Target, Na(+)-translocating NADH-quinone reductase subunit B from Alteromonadales (possibly a single domain): MEVTMQLSEIKLAISQQTKHPTIISYADSNHYLLGVEDLRGNFYSVRNKAGKQLSLHSIKQAEVLLKQQGIHYAMIEIQTAYDEMIGNSSASHYHYRVEF

Starting nanobody, numbered sequentially rather than by an antibody scheme: EVQLVESGGGLVQPGGSLRLSCAASGFTISTYEMAWFRQAPGKEREGVSGINWNLDVIYYADSVKGRFTISSDNAKNTVYLQMNSLRPEDTAVYYCARGRDDTPVIEDPGLVDYWGKGTLVTVSS

The predicted pose of the binder on its target:
């Protein structure tokens, strides 16, 4: 079942180190998601007040929001627009840690 | 017609305070990201502070954090910037800005779709 996550909930979600702040980059479509990813690879995306998934235009915007929440690192997961369309997660994707 | 009209600029001594206002018309401020930018002579326009109601966030540039406060009066459709402990390096034209959507603009002025005309703040003894 999908769990609604607000931006303000990220810091608590990562506090036990079983989830990490994650930016999913669909750079081929200039589309970025922000949320947390658990150790099994499940992604819980940030949604706005209206329940709409937050869609960003750059990694920089995601960093601004994380810094505002007192978070200065994230995992970057690179996916394609095709992967998003068919719901394919993590299967053949590059990811790395950034600090900011 | 979308309009952003800044006011409250002026000359102030170091350590002083000013409150800037941005009266918006033609749209409802709470449906957009609203921000303040500034541009000092010879420098590029830089983000100062932003307010986003859809994400319940307020952000500040590091150079002003703790000294400046962004706020709004949604009934008056007006955004404010309270500037305390002003320094000579705060001297700039201050611009009110509306983001093109509900995502942060403070580090990306290219995502701003409407700018005010600006109000001059001079901090000098």
């Amino acid at each position: 079942m999908e769990v609604t996550m607000q931006l303000s909930e990220i810091k608590l979600a990562i506090s036990q180190q079983t989830k990490h702040p994650t930016i999913i980059s669909y750079a081929d479509s200039n589309h970025y998601l922000l949320g947390v990813e658990d150790l099994r690879g499940n992604f819980y995306s940030v949604r706005n007040k209206a329940g709409k998934q937050l869609s960003l235009h750059s990694i920089k915007q995601a960093e601004v929001l994380l810094k505002q929440q007192g978070i200065h690192y994230a995992m970057i997961e690179i996916q394609t627009a095709y992967d998003e369309m068919i719901g394919n997660s993590s299967a053949s994707h590059y990811h790395y840690r950034v600090e900011f | 017609e979308v309009q952003l009209v800044e006011s409250g600029g002026g000359l102030v001594q170091p350590g002083g305070s000013l409150r800037l206002s941005c009266a918006a018309s033609g749209f409802t401020i709470s449906t957009y990201e609203m921000a303040w930018f500034r541009q000092a002579p010879g420098k590029e326009r830089e983000g100062v502070s932003g307010i986003n109601w859809n994400l319940d966030v307020i952000y500040y540039a590091d150079s002003v954090k703790g000294r400046f406060t962004i706020s709004s009066d949604n009934a008056k459709n007006t955004v404010y910037l309270q500037m305390n402990s002003l320094r000579p390096e705060d001297t700039a034209v201050y611009y009110c800005a509306r983001g093109r959507d509900d995502t942060p603009v403070i580090e990306d002025p290219g995502l701003v779709d409407y700018w005010g005309k600006g109000t001059l703040v001079t901090v000098s003894s």

On the target, the site spans loop residues Asn48 to His57 and a helix running from Lys60 to Gln68, where nonpolar Val64 and Leu65 lie among polar neighbours. The binder reaches it with CDR2 (here positions 53 to 59) and CDR3 (here 101 to 111). All structures and binding outcomes below are computed predictions, not experimental measurements.

Each round substitutes binder residues in the parent, the best design so far, beginning with the starting nanobody.

## Round 1: V57Q and P104Y

The binder's Val57 rests against target Gln68, while its Pro104 touches target Gln61 and Leu65 and hydrogen-bonds to Gln61 through the backbone. The predicted effect of V57Q with P104Y is to weaken binding greatly. No reliable docked arrangement emerges. Trading a rigid proline for a bulky tyrosine may disturb CDR3, though the glutamine could also be responsible.

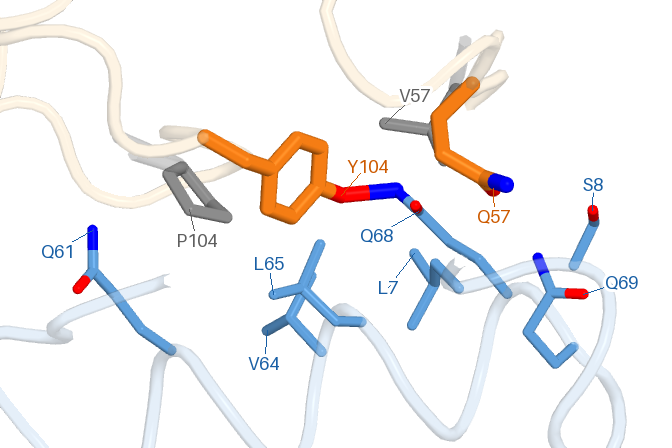
P104Y and V57Q near target Gln61, Leu65 and Gln68, with old side chains gray, new ones orange and target residues blue. Dashes in these pictures mark polar contacts in a single prediction; the text counts only contacts that most of the models share.

## Round 2: N54D and V57Y

The binder's Asn54 shares a backbone hydrogen bond with target Lys49, and its Val57 meets target Gln68. If N54D and V57Y go ahead, the parent is expected to remain the better binder.

The pose shifts. Asp54 hydrogen-bonds to target Asn48 instead, and Tyr57 reaches target Leu7 and Leu65. CDR3 gains contacts, but the binder's Leu55 leaves target Leu65 and its Asp56 separates from target Lys49. The large ring may be displacing CDR2.

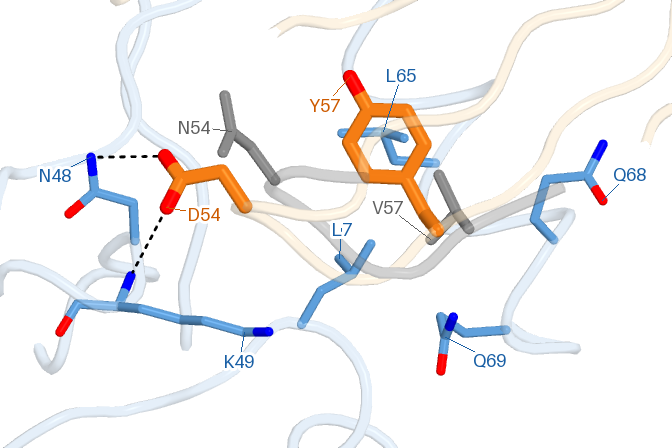
V57Y and N54D with target Leu7, Asn48, Lys49 and Leu65.

## Round 3: V57S and D102F

Besides Val57, beside target Gln68, this round changes Asp102, which only grazes target Asn48. With V57S and D102F, binding is likely to be far poorer. The complex cannot be modelled with confidence. Serine offers less nonpolar surface than valine, and phenylalanine may be ill suited to a polar edge.

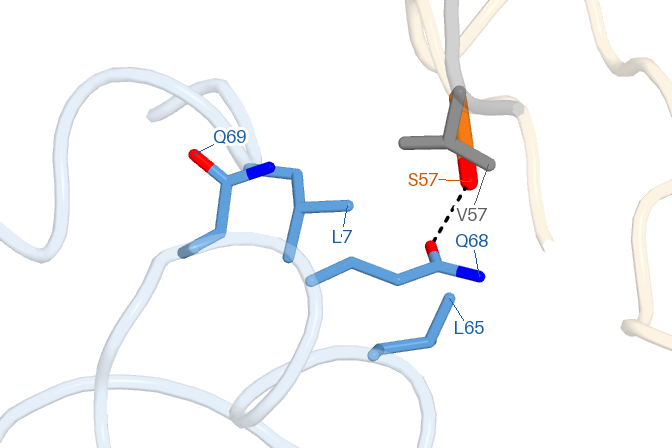
V57S with target Leu7, Leu65 and Gln68.

## Round 4: Y59L and P104F

The binder's Tyr59 lies against target Val64 and Gln68, and its Pro104 against target Gln61 and Leu65. Y59L and P104F alter both, and the predicted grip loosens sharply.

Leu59 keeps the tyrosine's partners. Phe104 retains the backbone bond but now leans on target Val64. Hydrogen bonds to target His57, Gln61 and Gln68 disappear elsewhere, suggesting that the loops no longer sit properly.

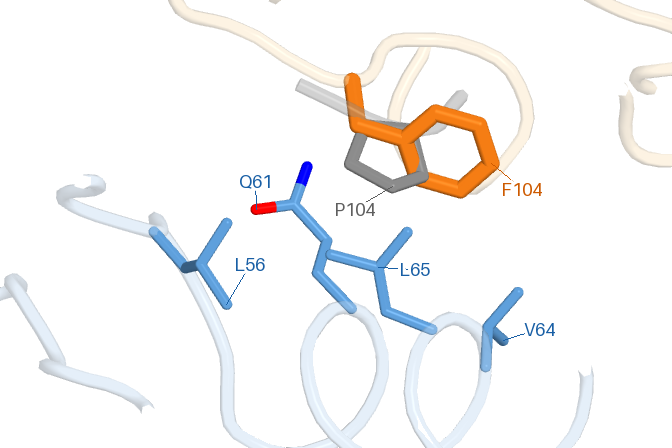
P104F with target Leu56, Gln61, Val64 and Leu65.

## Round 5: Y59A and E107G

The binder's Tyr59 and Glu107 both touch target Val64; Tyr59 also meets target Gln68, and Glu107 forms a salt bridge with target Lys60. What Y59A and E107G do to modelled binding is weaken it.

Alanine and glycine hardly reach the helix, and the binder's Ile58 loses its backbone bond to target Gln68. Lost packing and lost charge pairing probably both contribute.

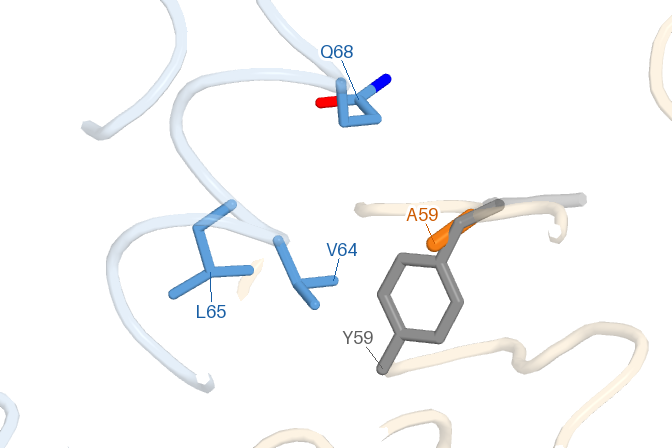
Y59A with target Val64, Leu65 and Gln68.

## Round 6: I58G and E107M

The binder's Ile58 bonds to target Gln68 through its backbone, and its Glu107 pairs with target Lys60. Against I58G with E107M, the parent is predicted to be much the better binder.

No dependable pose is found. Glycine can make the same backbone bond, but its flexibility may unsettle CDR2, and methionine cannot form a salt bridge.

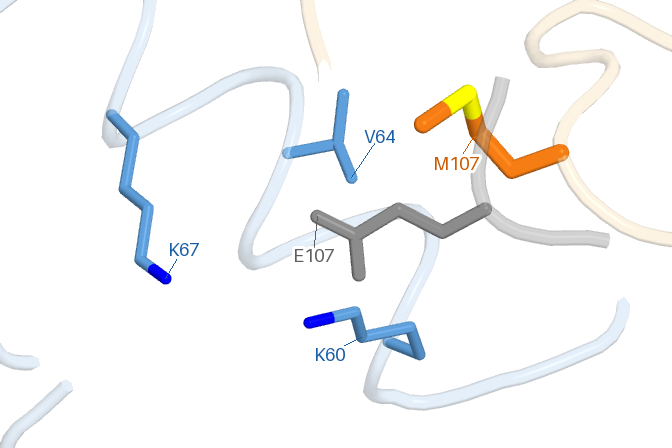
E107M with target Lys60, Val64 and Lys67.

## Round 7: T103I and L111T

The binder's Thr103 touches target Leu56 and His57 and hydrogen-bonds to target Gln61; its Leu111 also meets His57. If T103I and L111T are made, binding is expected to be poorer.

Ile103, lacking a hydroxyl, keeps only target His57. Thr111 makes no lasting contact, and the binder's Asp101 loses its bond to that histidine. Thinner coverage of this patch plausibly explains the decline.

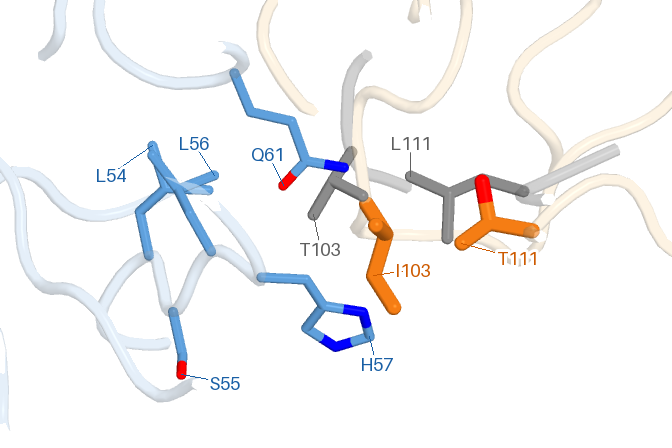
T103I and L111T with target Leu56, His57 and Gln61.

## Round 8: N54R and V57L

The binder's Asn54 and Val57 contact target Lys49 and Gln68, respectively. N54R and V57L enlarge both side chains, and the modelled hold slackens.

Arg54 keeps the backbone bond and touches target Asn48, while Leu57 moves to target Leu7. Contacts with target Gln61, Leu65 and Gln68 are lost elsewhere, so the added bulk may ease the binder off the helix.

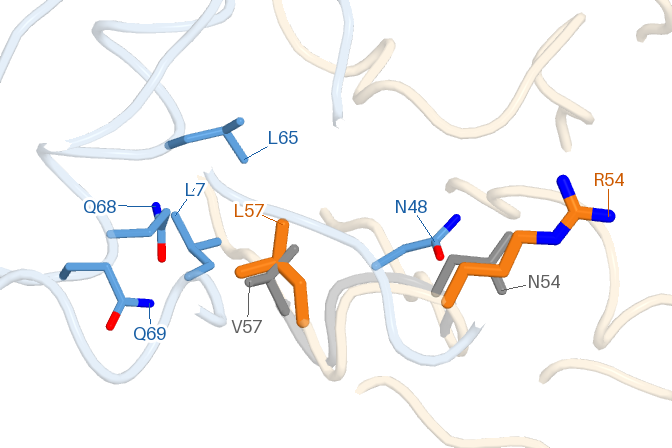
V57L and N54R with target Leu7, Asn48, Leu65 and Gln68.

## Round 9: D56S and L111F

The binder's Asp56 forms a salt bridge with target Lys49, and its Leu111 rests on target His57. D56S with L111F is predicted to weaken binding severely.

Ser56 substitutes a hydrogen bond for the bridge, and Phe111 stays on the histidine. The binder's Pro104 and Val105 gain contacts, but its Ile58 and Asp101 lose hydrogen bonds. These exchanges do not clearly explain so large a drop.

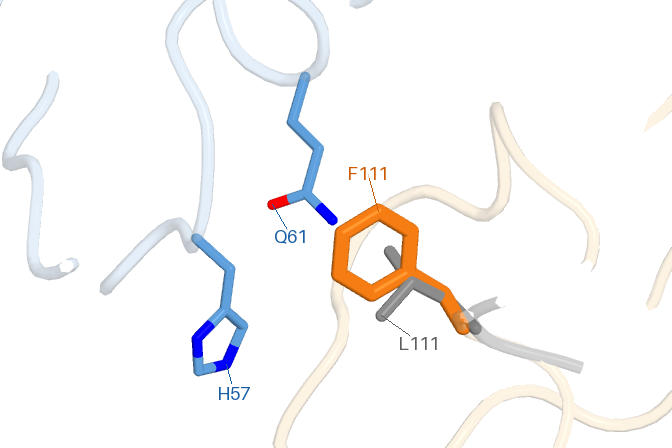
L111F with target His57 and Gln61.

## Round 10: V57L and Y59D

The binder's Val57 and Tyr59 share target Gln68, with the tyrosine also covering target Val64. If V57L and Y59D go ahead, the parent should, by prediction, still bind better.

Leu57 adds target Leu65 and CDR3 makes some new contacts, but Asp59 no longer reaches target Val64. A short, charged side chain is probably poor cover for that nonpolar spot.

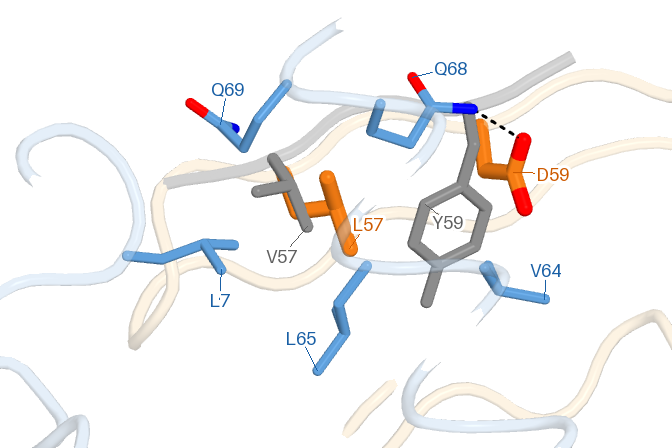
V57L and Y59D with target Val64, Leu65 and Gln68.

## Round 11: W53F and I58E

The binder's Trp53 just brushes target Lys49, and its Ile58 engages target Gln68 through the backbone. With W53F and I58E, binding is likely to be better, and this variant becomes the parent.

Both positions keep the same contacts, while the binder's Asp56 loses its salt bridge to target Lys49. The contacts do not explain the gain. Added negative charge might suit this lysine-rich site, but neither substitution is tested alone.

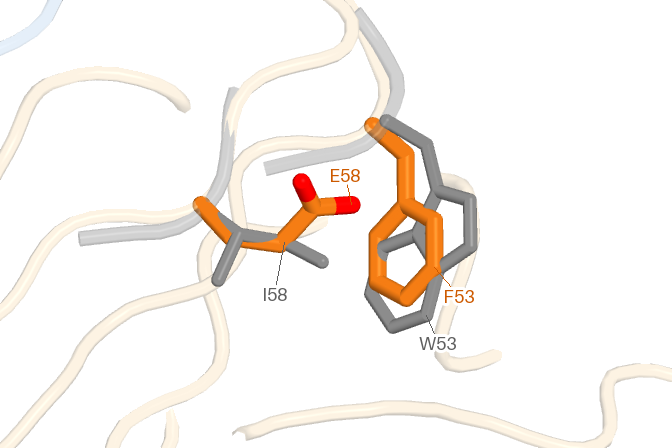
I58E and W53F, with no target residue close enough to be drawn.

## Round 12: V57L and D102L

In the new parent, Val57 still meets target Gln68 and Asp102 skims target Asn48. V57L and D102L put leucine at both positions, and the predicted grip becomes much looser.

Leu57 touches target Leu7, Leu65 and Gln68, and the binder's Asp56 regains its salt bridge, but Leu102 finds no stable partner. More contacts need not mean a better design; the cost may lie in a nonpolar side chain left exposed at 102.

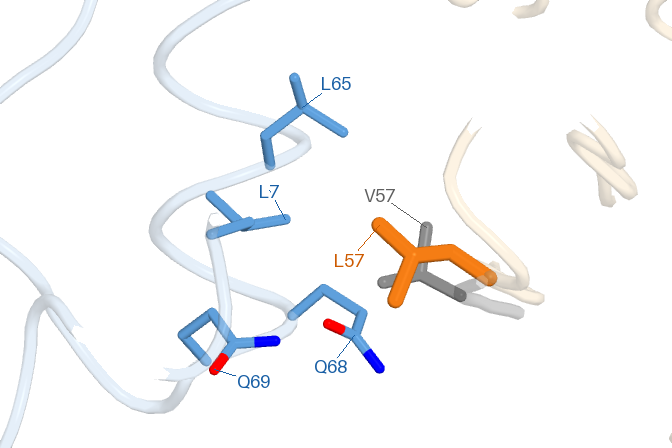
V57L with target Leu7, Leu65 and Gln68.

## Round 13: L55K and E107Q

The binder's Leu55 nestles among target Asn48, Leu54 and Leu65, and its Glu107 lies against target Lys60. What L55K and E107Q do to computed binding is weaken it drastically.

The binder has no well-defined placement. Lysine would bring a charge between two target leucines, and glutamine removes a negative charge near a target lysine; either could be costly.

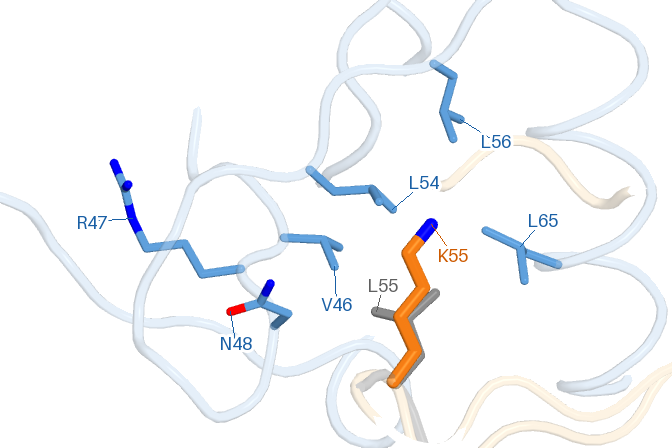
L55K laid onto the parent's pose, with target Asn48, Leu54 and Leu65.

## Round 14: L55W and T103S

This round changes Leu55, beside target Asn48, Leu54 and Leu65, and Thr103, beside target Leu56, His57 and Gln61. Against L55W with T103S, the parent is expected to bind far better.

Trp55 loses target Leu65, and Ser103 keeps only the hydrogen bond to target Gln61. CDR2's backbone bonds to target Lys49 and Gln68 also break, suggesting that tryptophan is too large for this recess.

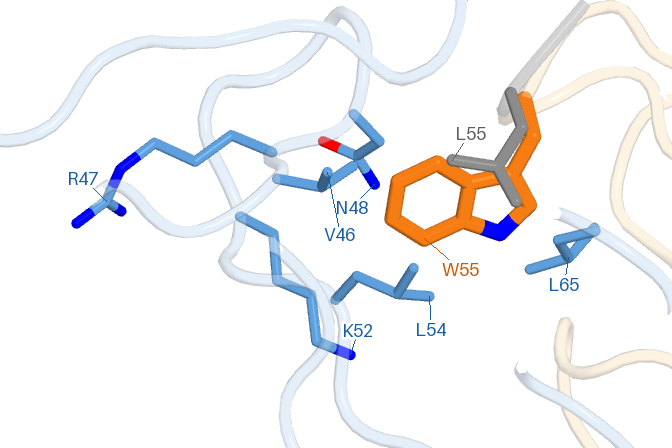
L55W with target Asn48, Lys52, Leu54 and Leu65.

## Round 15: V57T and D102E

The binder's Val57 contacts target Gln68, while its Asp102 sits at the fringe of target Asn48. If the conservative V57T and D102E are made, binding is likely to be poorer.

Each new side chain hydrogen-bonds to that same neighbour, and Thr57 touches target Leu7. The binder's Asp56 recovers its bridge, but its Asn54 leaves target Asn48 and its Glu58 loses the bond to target Gln68. The new bonds may merely displace existing interactions.

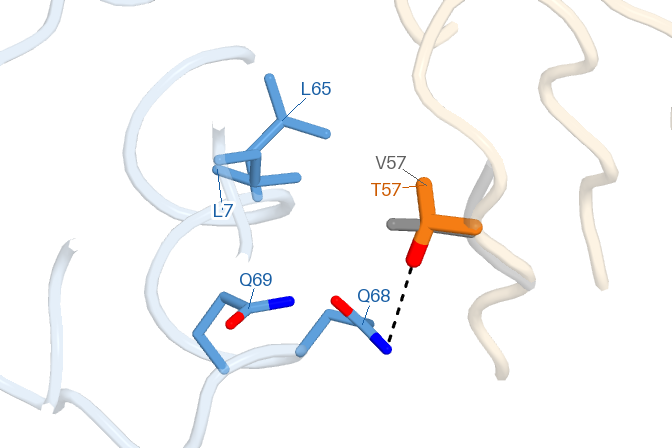
V57T with target Leu7, Leu65 and Gln68.

## Round 16: N54L and D101I

The binder's Asn54 touches target Asn48 and bonds to the backbone of target Lys49; its Asp101 hydrogen-bonds to target His57. N54L and D101I make both positions nonpolar. The predicted grip tightens, and this variant becomes the parent.

The binder's Leu54 preserves both contacts, while Ile101 has no consistent partner. Its Asp102 gains a salt bridge with target Lys52 and its Pro104 reaches target Leu56, although positions 55, 59 and 103 each shed a contact. A resettling of CDR3 may explain the gain, which cannot be assigned to either substitution.

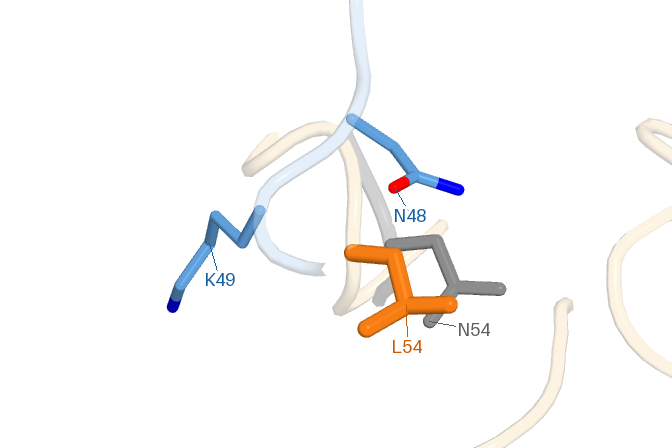
N54L with target Asn48 and Lys49.

## Round 17: L55I and L111Y

The binder's Leu55 now touches target Asn48 and Leu54, and its Leu111 remains on target His57. The expected effect of L55I with L111Y is much weaker binding.

No convincing complex results. Isoleucine branches closer to the backbone than leucine, and tyrosine is bulkier, so shape may matter as much as nonpolar character.

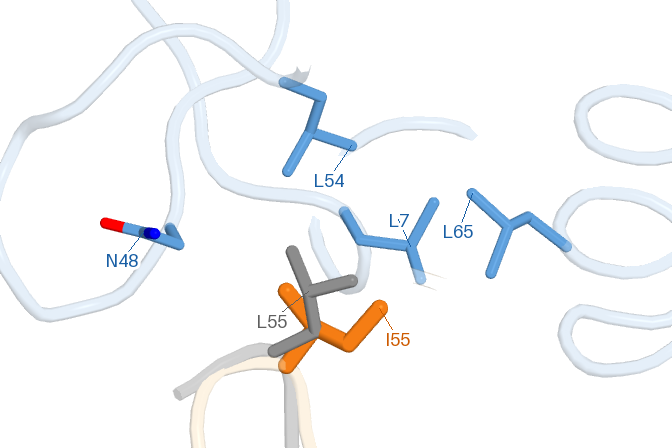
L55I with target Leu7, Asn48, Leu54 and Leu65.

## Round 18: I106L and L111V

The binder's Ile106 lies across target Gln61, Val64 and Leu65, with its Leu111 against target His57. If I106L and L111V go ahead, the parent is predicted to remain by far the better binder.

The pose is again uncertain. Leucine may fit the helix less snugly, and valine may fall short of the histidine.

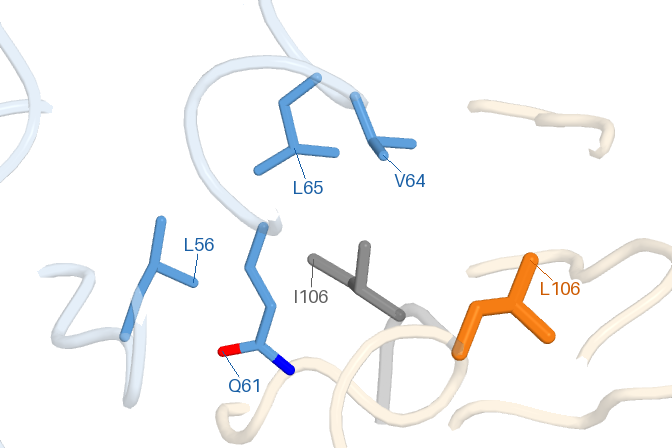
I106L laid onto the parent's pose, with target Gln61, Val64 and Leu65.

## What the predictions favor

The best design carries W53F, N54L, I58E and D101I. It is predicted to bind better than the starting nanobody, with moderate confidence in its interface.

Final sequence: EVQLVESGGGLVQPGGSLRLSCAASGFTISTYEMAWFRQAPGKEREGVSGINFLLDVEYYADSVKGRFTISSDNAKNTVYLQMNSLRPEDTAVYYCARGRIDTPVIEDPGLVDYWGKGTLVTVSS

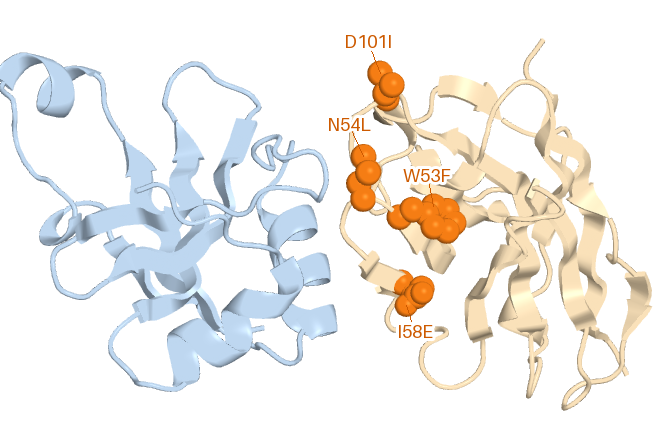
The final complex, with the target pale blue, the binder pale orange and side chains that differ from the start as orange spheres.

Because substitutions come in pairs, preferences at single positions remain inferences. The predictions favor nonpolar cover of the target's helix: the binder's Val57 against Leu7, Leu65 and Gln68, its Tyr59 against Val64, and its Ile106 against Gln61, Val64 and Leu65. On the target's loop, they favor the binder's Leu55 against Asn48 and Leu54, its Pro104 against Leu56, and its Leu111 against His57. Backbone hydrogen bonds join binder Leu54 to target Lys49 and binder Val105 to target Gln61.

Acidic side chains appear to suit the rim, where binder Asp102 pairs with target Lys52 and framework Asp62 with target Lys67. The framework's Lys65 also lies near that target lysine, a possible repulsion left untested.

The predictions discourage aromatic rings at binder positions 55, 57, 104 and 111, shrinking Tyr59, and removing the charge from Asp102 or Glu107. Every variant replacing the binder's Leu55, Val57 or Leu111 fares worse, even with a similar side chain. They favor preserving those close fits and varying their neighbours, such as positions 53, 54, 58 and 101.